Q: What is the target, and where does the binder sit?

A: It is an M17 family peptidase N-terminal domain-containing protein from Sphingomonadaceae, possibly just one domain of it. The site spans arginine-rich helical surface and neighboring loops and strands. All structures and outcomes here come from computational prediction, with nothing measured experimentally.

Q: The target sequence is: MDKTPLPAAGDVAVIGEWQDFQIDVIAGDLSTTEADILVAAICGQLTNAAQLGPGIAPLDRALRGALARLRSDGIFSGRWGETLFLSAPPPPINAAGVLMLGLGPTGPDLQFHLRRALRSAADHAAGFGAAHAAFGPANLDTGSPRFNDIATARSLLRGVLDICGLRPGKLQRWSFVAPPTEFEVTADKYRMALEGLTDH

The starting nanobody, numbered sequentially, is: QVQLVESGGGLVQAGGSLRLSCAASGYTSSIAAYGWYRQAPGKERELVAGIETSDGETYYADSVKGRFTISRDNAKNTVYLQMNSLKPEDTAVYYCAAYLRGPLLIEYWGQGTQVTVSS

Modelled complex:
Amino acid sequence: MDKTPLPAAGDVAVIGEWQDFQIDVIAGDLSTTEADILVAAICGQLTNAAQLGPGIAPLDRALRGALARLRSDGIFSGRWGETLFLSAPPPPINAAGVLMLGLGPTGPDLQFHLRRALRSAADHAAGFGAAHAAFGPANLDTGSPRFNDIATARSLLRGVLDICGLRPGKLQRWSFVAPPTEFEVTADKYRMALEGLTDH
Amino acid sequence: QVQLVESGGGLVQAGGSLRLSCAASGYTSSIAAYGWYRQAPGKERELVAGIETSDGETYYADSVKGRFTISRDNAKNTVYLQMNSLKPEDTAVYYCAAYLRGPLLIEYWGQGTQVTVSS
Repeated sequence: MDKTPLPAAGDVAVIGEWQDFQIDVIAGDLSTTEADILVAAICGQLTNAAQLGPGIAPLDRALRGALARLRSDGIFSGRWGETLFLSAPPPPINAAGVLMLGLGPTGPDLQFHLRRALRSAADHAAGFGAAHAAFGPANLDTGSPRFNDIATARSLLRGVLDICGLRPGKLQRWSFVAPPTEFEVTADKYRMALEGLTDH
Repeated sequence: QVQLVESGGGLVQAGGSLRLSCAASGYTSSIAAYGWYRQAPGKERELVAGIETSDGETYYADSVKGRFTISRDNAKNTVYLQMNSLKPEDTAVYYCAAYLRGPLLIEYWGQGTQVTVSS
């Protein structure tokens, strides 16, 4: 216990496997995560602020502020389920594209909307022909731990599994990206969330 | 196209019950989920209950848990909201929503039915 190394960027914790499909948690951030498509989850709807949450800020710095500008210009409002695809991002981004996914304002109906939002994102990634999609931040930028509990993780998992059980295509791996300091707790949360799905 | 028709609203005394119905017609095989929403005057529309068509998973707002039950009759393409132990704060227009499968996040809404709970 006292000799366990701290998690390093790129560490992987497998959450579950189904046939030729895997869900895992990766230590790191979206700006340097290797995947075919990055899914950037954006909480909050455009009102009077163009802020991106801390989980997305490193990615947007690598995009030279493109995501923040899309928000502030009203091109991407952040409504629940809204998507915008950015192809061919510049280095150091290690992916063919970035899918912005709006999660709207935080509220008590978050879990219901999250399943549909993640289903849509997974369907989009599958339609693009991605073998690996990486979603972040694994702990959503909701501003409240209440909206990042096991039930939230379960809704995200259900959305991904709704696609991967129906139409695997090339999509073989879905990763949730968490900072190294949150990696172990995040992986444990997603494992517990998956156990709750197997009870159904 | 999908069309949704709500029914079952009305005036009821506090502590009473109502059962709302939402009949779906048209291209209903593409519906992935249904939701019941409500909107009181001067307030934002809020989710009351939701149900997934594939596995029957249900969702409830904290304010209605234990009092309201969402259910679905596949044969009739109808979604129900059983509302028990009604309170004056449940007074609102109740709307049925249907959400299609697919990446486009297409949604349909009913015209709403008024529920009024008197003290």

How do they meet?

A: The binder's A33, L47, Y59 and Y99 surround target F112, while its acidic CDR2 residues E52, D55 and E57 pair with target R115, R119 and R158.

Q: What about Y to F at position 99 with L to I at position 100, in CDR3?

A: The pair is predicted to be harmless. F99 still rests against target F112 and R116 but leaves W80, and binder E107 gains a salt bridge to R116. Neither residue at 100 makes steady contact. The parent stays.

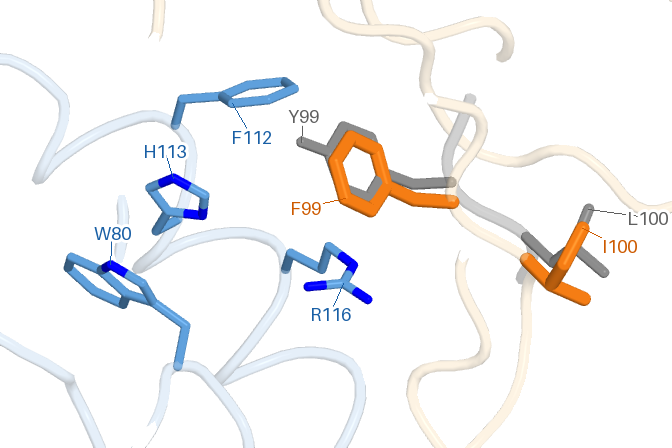
Y to F at position 99 and L to I at position 100 near target W80, F112, H113 and R116, with old side chains gray, new ones orange and target residues blue. Each close-up shows one of several predicted models, with close polar atoms joined by dashes; some don't hold up in repeat predictions, and the text doesn't count them.

Q: And S to F at position 29 with A to Q at position 32, in CDR1?

A: Predicted binding is stronger. A32 only grazed target R119, whereas the longer, polar Q32 hydrogen-bonds to it and lies against both R116 and R119. Binder E52 also gains a salt bridge to R116. Position 29 makes no steady contact either way, so Q32 looks the likelier contributor, though neither swap is isolated. This variant becomes the parent.

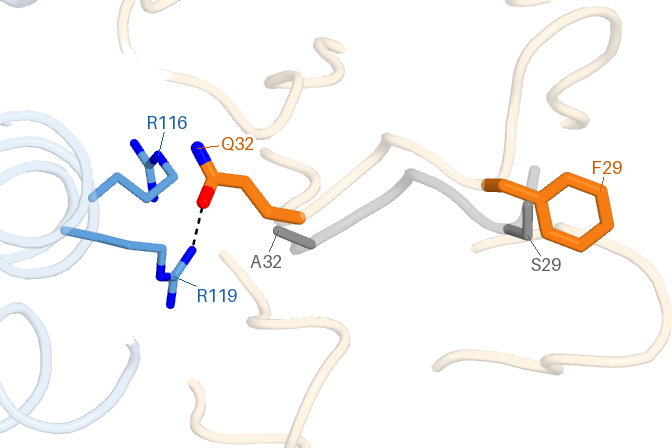
A to Q at position 32 and S to F at position 29, with target R116 and R119.

Q: What does R to Y at position 101, in CDR3, do?

A: Predicted affinity is about unchanged. R101 has no steady partner; Y101 touches and hydrogen-bonds to target D123, but binder Q32 slips off R116, perhaps offsetting that gain. The swap is not kept.

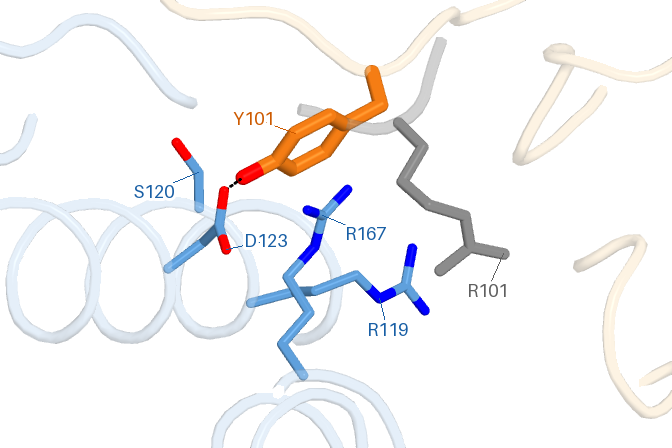
R to Y at position 101, with target R119, S120, D123 and R167.

Q: How about G to P at position 35, in CDR1?

A: It is predicted to be very harmful. G35 lies at the edge of target F112, and with proline no reliable complex emerges. Proline's ring may crowd that spot or distort the backbone.

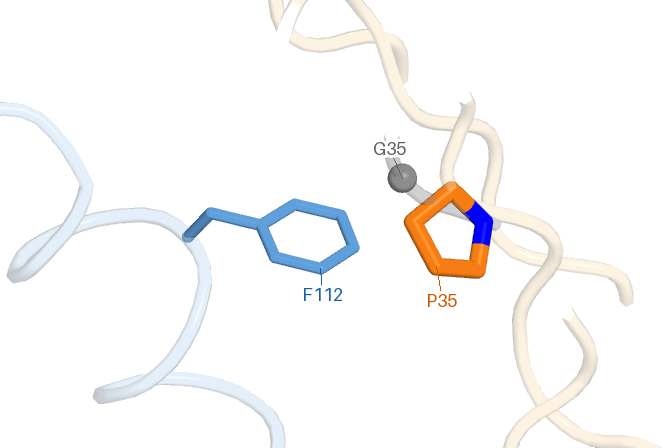
G to P at position 35, beside target F112.

Q: What about D to R at position 55 with Y to D at position 99?

A: Predicted affinity decreases sharply, and the binder has no dependable placement. D55 formed a salt bridge with target R115, and Y99 lay against W80, F112, H113 and R116. Like-charge repulsion and the loss of an aromatic ring could each be responsible.

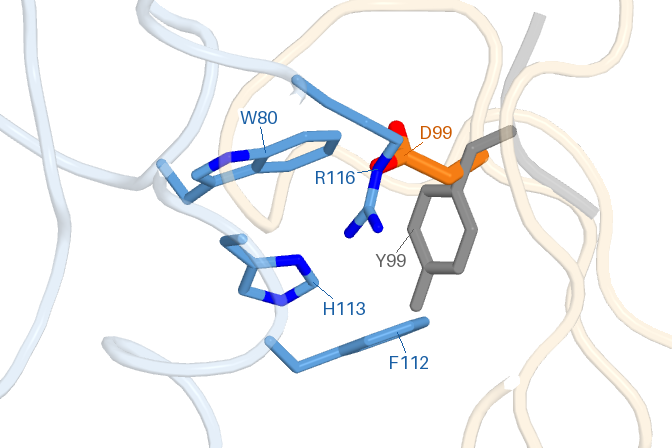
Y to D at position 99, laid onto the parent's pose, with target W80, F112, H113 and R116.

Q: And Y to D at position 34 with L to M at position 105?

A: Together they are expected to enhance affinity, and both carry forward. Position 34 only brushes target F112, before and after. M105 keeps leucine's contacts with target W80 and G81 but gives up R116 and S120, and binder Y99 also leaves R116. The contacts don't explain the gain.

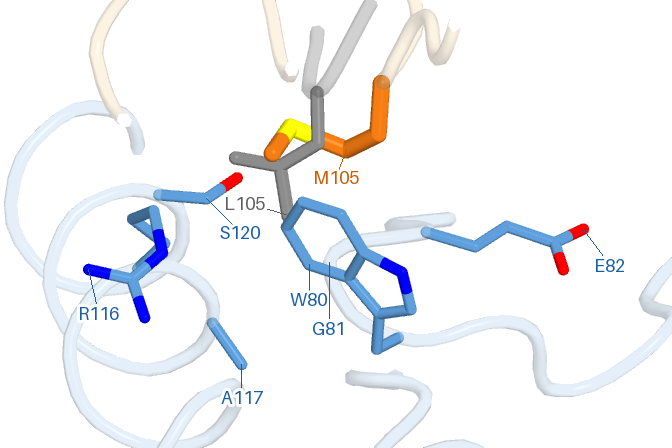
L to M at position 105, with target W80, G81, E82, R116, A117 and S120.

Q: What about D to E at position 55 with Y to W at position 59, in CDR2?

A: Predicted binding is much weaker. In this parent, D55 pairs with target R115 and R158; E55 keeps only R115. W59 touches target P108, D109 and F112 but loses tyrosine's hydrogen bond to the P108 backbone. Both swaps look conservative, yet each removes a polar link, and either may matter.

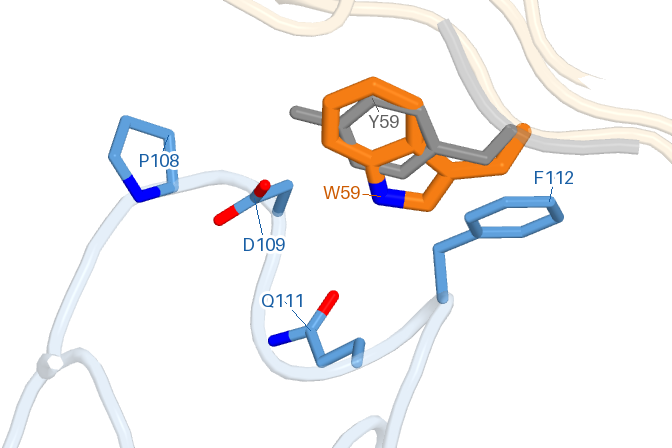
Y to W at position 59, with target P108, D109, Q111 and F112.

Q: And S to W at position 54, in CDR2?

A: That is expected to reduce affinity greatly. Serine skims target R115 and R119, while tryptophan presses against R119, D162 and L166. Meanwhile binder Y59 loses its hydrogen bond to P108 and Q32 leaves R116, suggesting that the bulky ring makes its contacts at the expense of better ones.

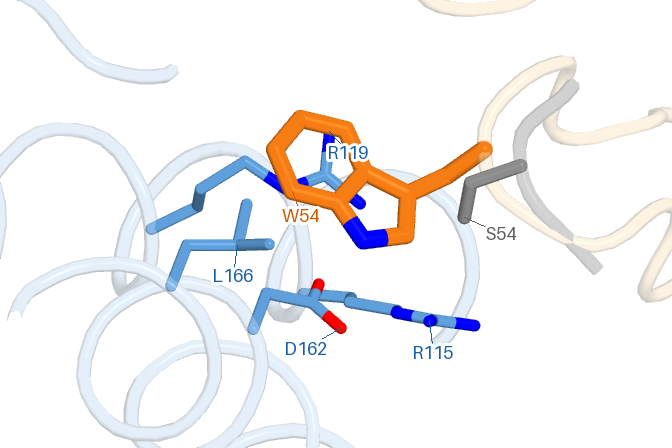
S to W at position 54, with target R115, R119, D162 and L166.

Q: How about Y to N at position 59 with Y to D at position 99?

A: The pair is predicted to be very harmful, leaving no trustworthy pose. Both tyrosines rested on target F112, with Y59 also bonding to P108 and Y99 touching W80 and H113. Small polar replacements probably cannot cover that surface.

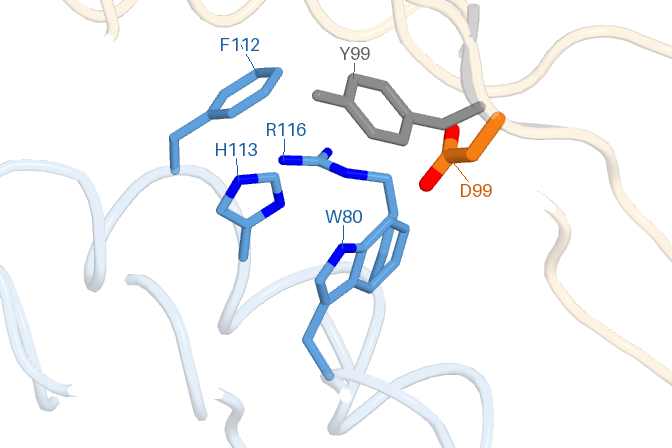
Y to D at position 99, overlaid on the parent's pose, with target W80, F112, H113 and R116.

Q: What does R to Y at position 101 do in the current parent?

A: It is predicted to be helpful. Where arginine had no steady contact, Y101 nestles against target W80, H113 and R116 and hydrogen-bonds to the latter two. The pose shifts, costing binder Q32 its hydrogen bond to R119 and Y99 its contact with W80. This swap was neutral before D34 and M105 arrived, so its value seems to depend on that background. It joins the parent.

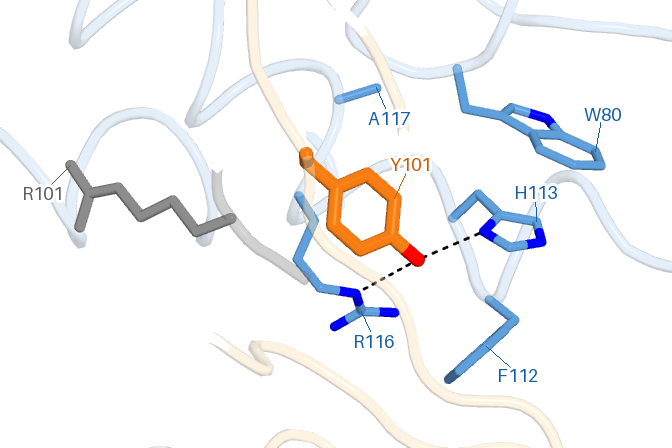
R to Y at position 101, with the old binder laid onto the new pose and target W80, F112, H113, R116 and A117.

Q: What about G to S at position 50, in CDR2?

A: Predicted affinity decreases steeply. G50 just reaches target F112, and serine yields no credible complex. There may be no room for even a small side chain.

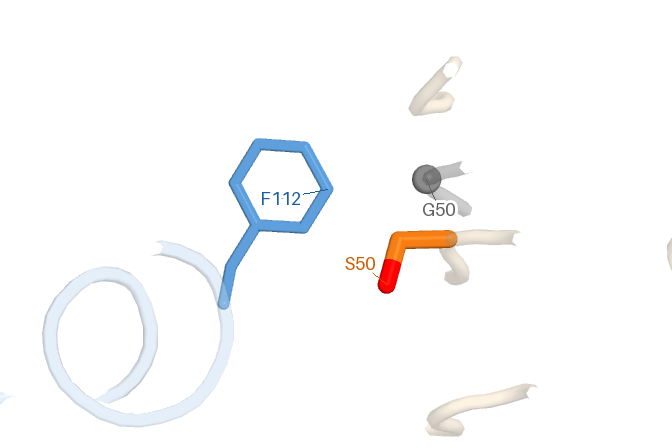
G to S at position 50, beside target F112.

Q: And S to G at position 54?

A: It is predicted to be harmless. Serine's faint contacts with target R115 and R119 disappear, and binder Y37 gains a hydrogen bond to H113. Given the tryptophan result, this position seems to need smallness more than contact. The parent keeps serine.

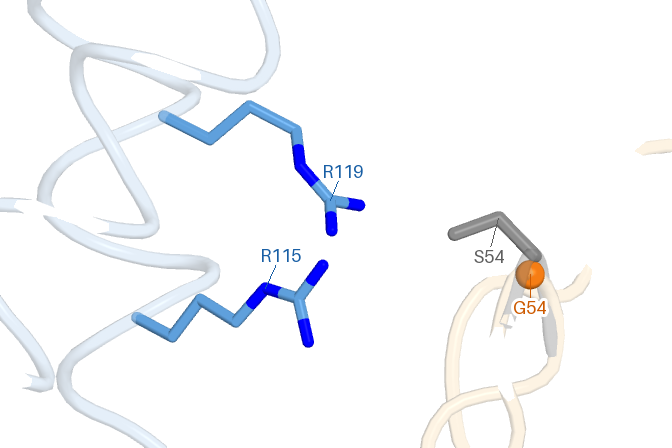
S to G at position 54, with target R115 and R119.

Q: How about D to E at position 34 with G to N at position 50?

A: Predicted binding is far weaker, with no reliable pose. Both original residues border target F112, and both replacements are larger. Crowding at 50 would fit the serine result, but E34 may contribute too.

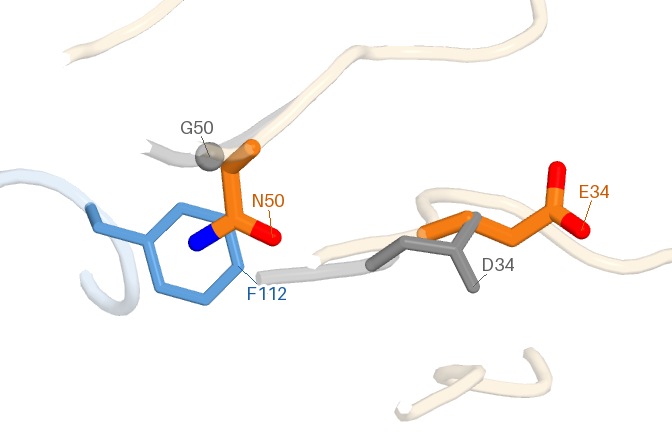
G to N at position 50 and D to E at position 34, beside target F112.

Q: What about Q to S at position 32 with M to L at position 105?

A: They are expected to reduce affinity substantially. S32 grazes target R116 and R119 as Q32 now does, and L105 retains methionine's contacts with R79 and W80. Elsewhere, binder Y59 leaves Q111 and Y101 leaves W80. Those indirect losses may matter, but neither swap can be singled out.

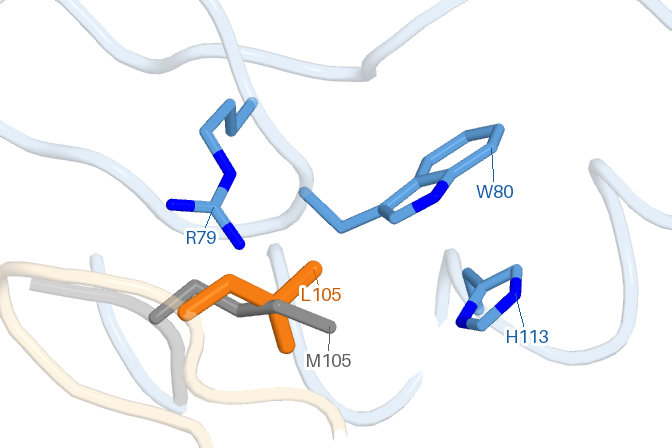
M to L at position 105, with target R79, W80 and H113.

Q: And P to Y at position 103 with E to S at position 107, in CDR3?

A: Predicted affinity decreases greatly. P103 lightly touched target G81, E82, T83 and S120, and E107 formed a salt bridge with R79; neither replacement holds a steady contact. The pose shifts, and binder Y101 loses W80 and H113. Proline may have been holding the loop in shape.

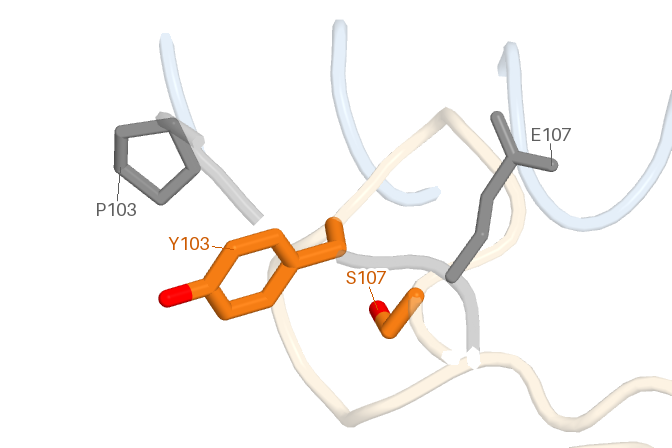
P to Y at position 103 and E to S at position 107, with the old binder laid onto the new pose.

Q: What about P to N at position 103 with E to H at position 107?

A: Predicted binding is much weaker. N103 finds no steady partner, and H107 touches target W80 instead of pairing with R79. The pose moves, and binder Y101 loses W80 and its hydrogen bond to H113. Either the lost proline or the lost charge could be responsible.

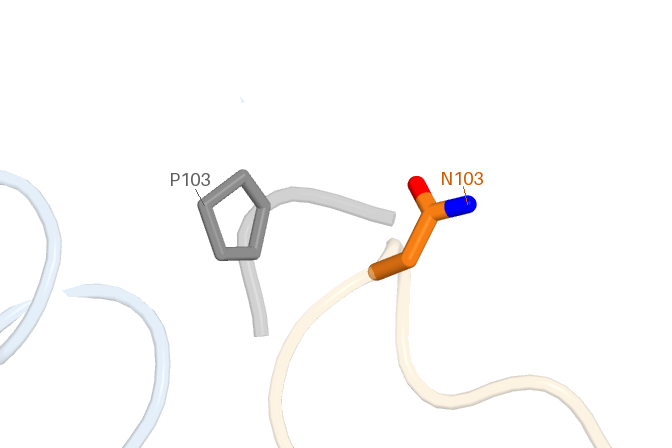
P to N at position 103, with the old binder laid onto the new pose.

Q: Which design is best overall?

A: The parent carrying F29, Q32, D34, Y101 and M105, whose predicted binding is far stronger than the start's, with a confidently modelled interface.

Its sequence is: QVQLVESGGGLVQAGGSLRLSCAASGYTFSIQADGWYRQAPGKERELVAGIETSDGETYYADSVKGRFTISRDNAKNTVYLQMNSLKPEDTAVYYCAAYLYGPLMIEYWGQGTQVTVSS

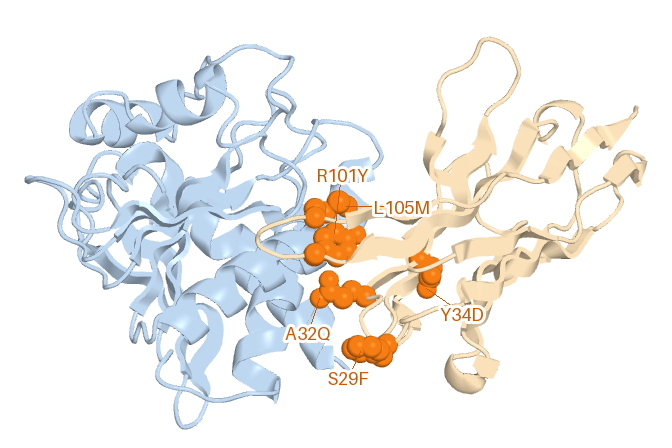
The final complex, with the target pale blue, the binder pale orange and side chains that differ from the start as orange spheres.

Q: What does this target want from a binder?

A: The predictions favor enclosing target F112 with binder A33, L47, Y59 and an aromatic residue at 99, with glycines at 35 and 50 apparently leaving room. Y59 also hydrogen-bonds to the target's P108 backbone. Binder Y101 engages target W80, H113 and R116, while M105 lies against R79 and W80. Acidic side chains suit the target's arginines: binder E52, D55 and E57 meet R115, R116, R119 and R158, and E107 meets R79.

The predictions disfavor proline at 35, side chains at 50 and bulk at 54. On the evidence of paired swaps only, they also argue against small polar residues at 59 and 99, and against replacing D55, P103 or E107.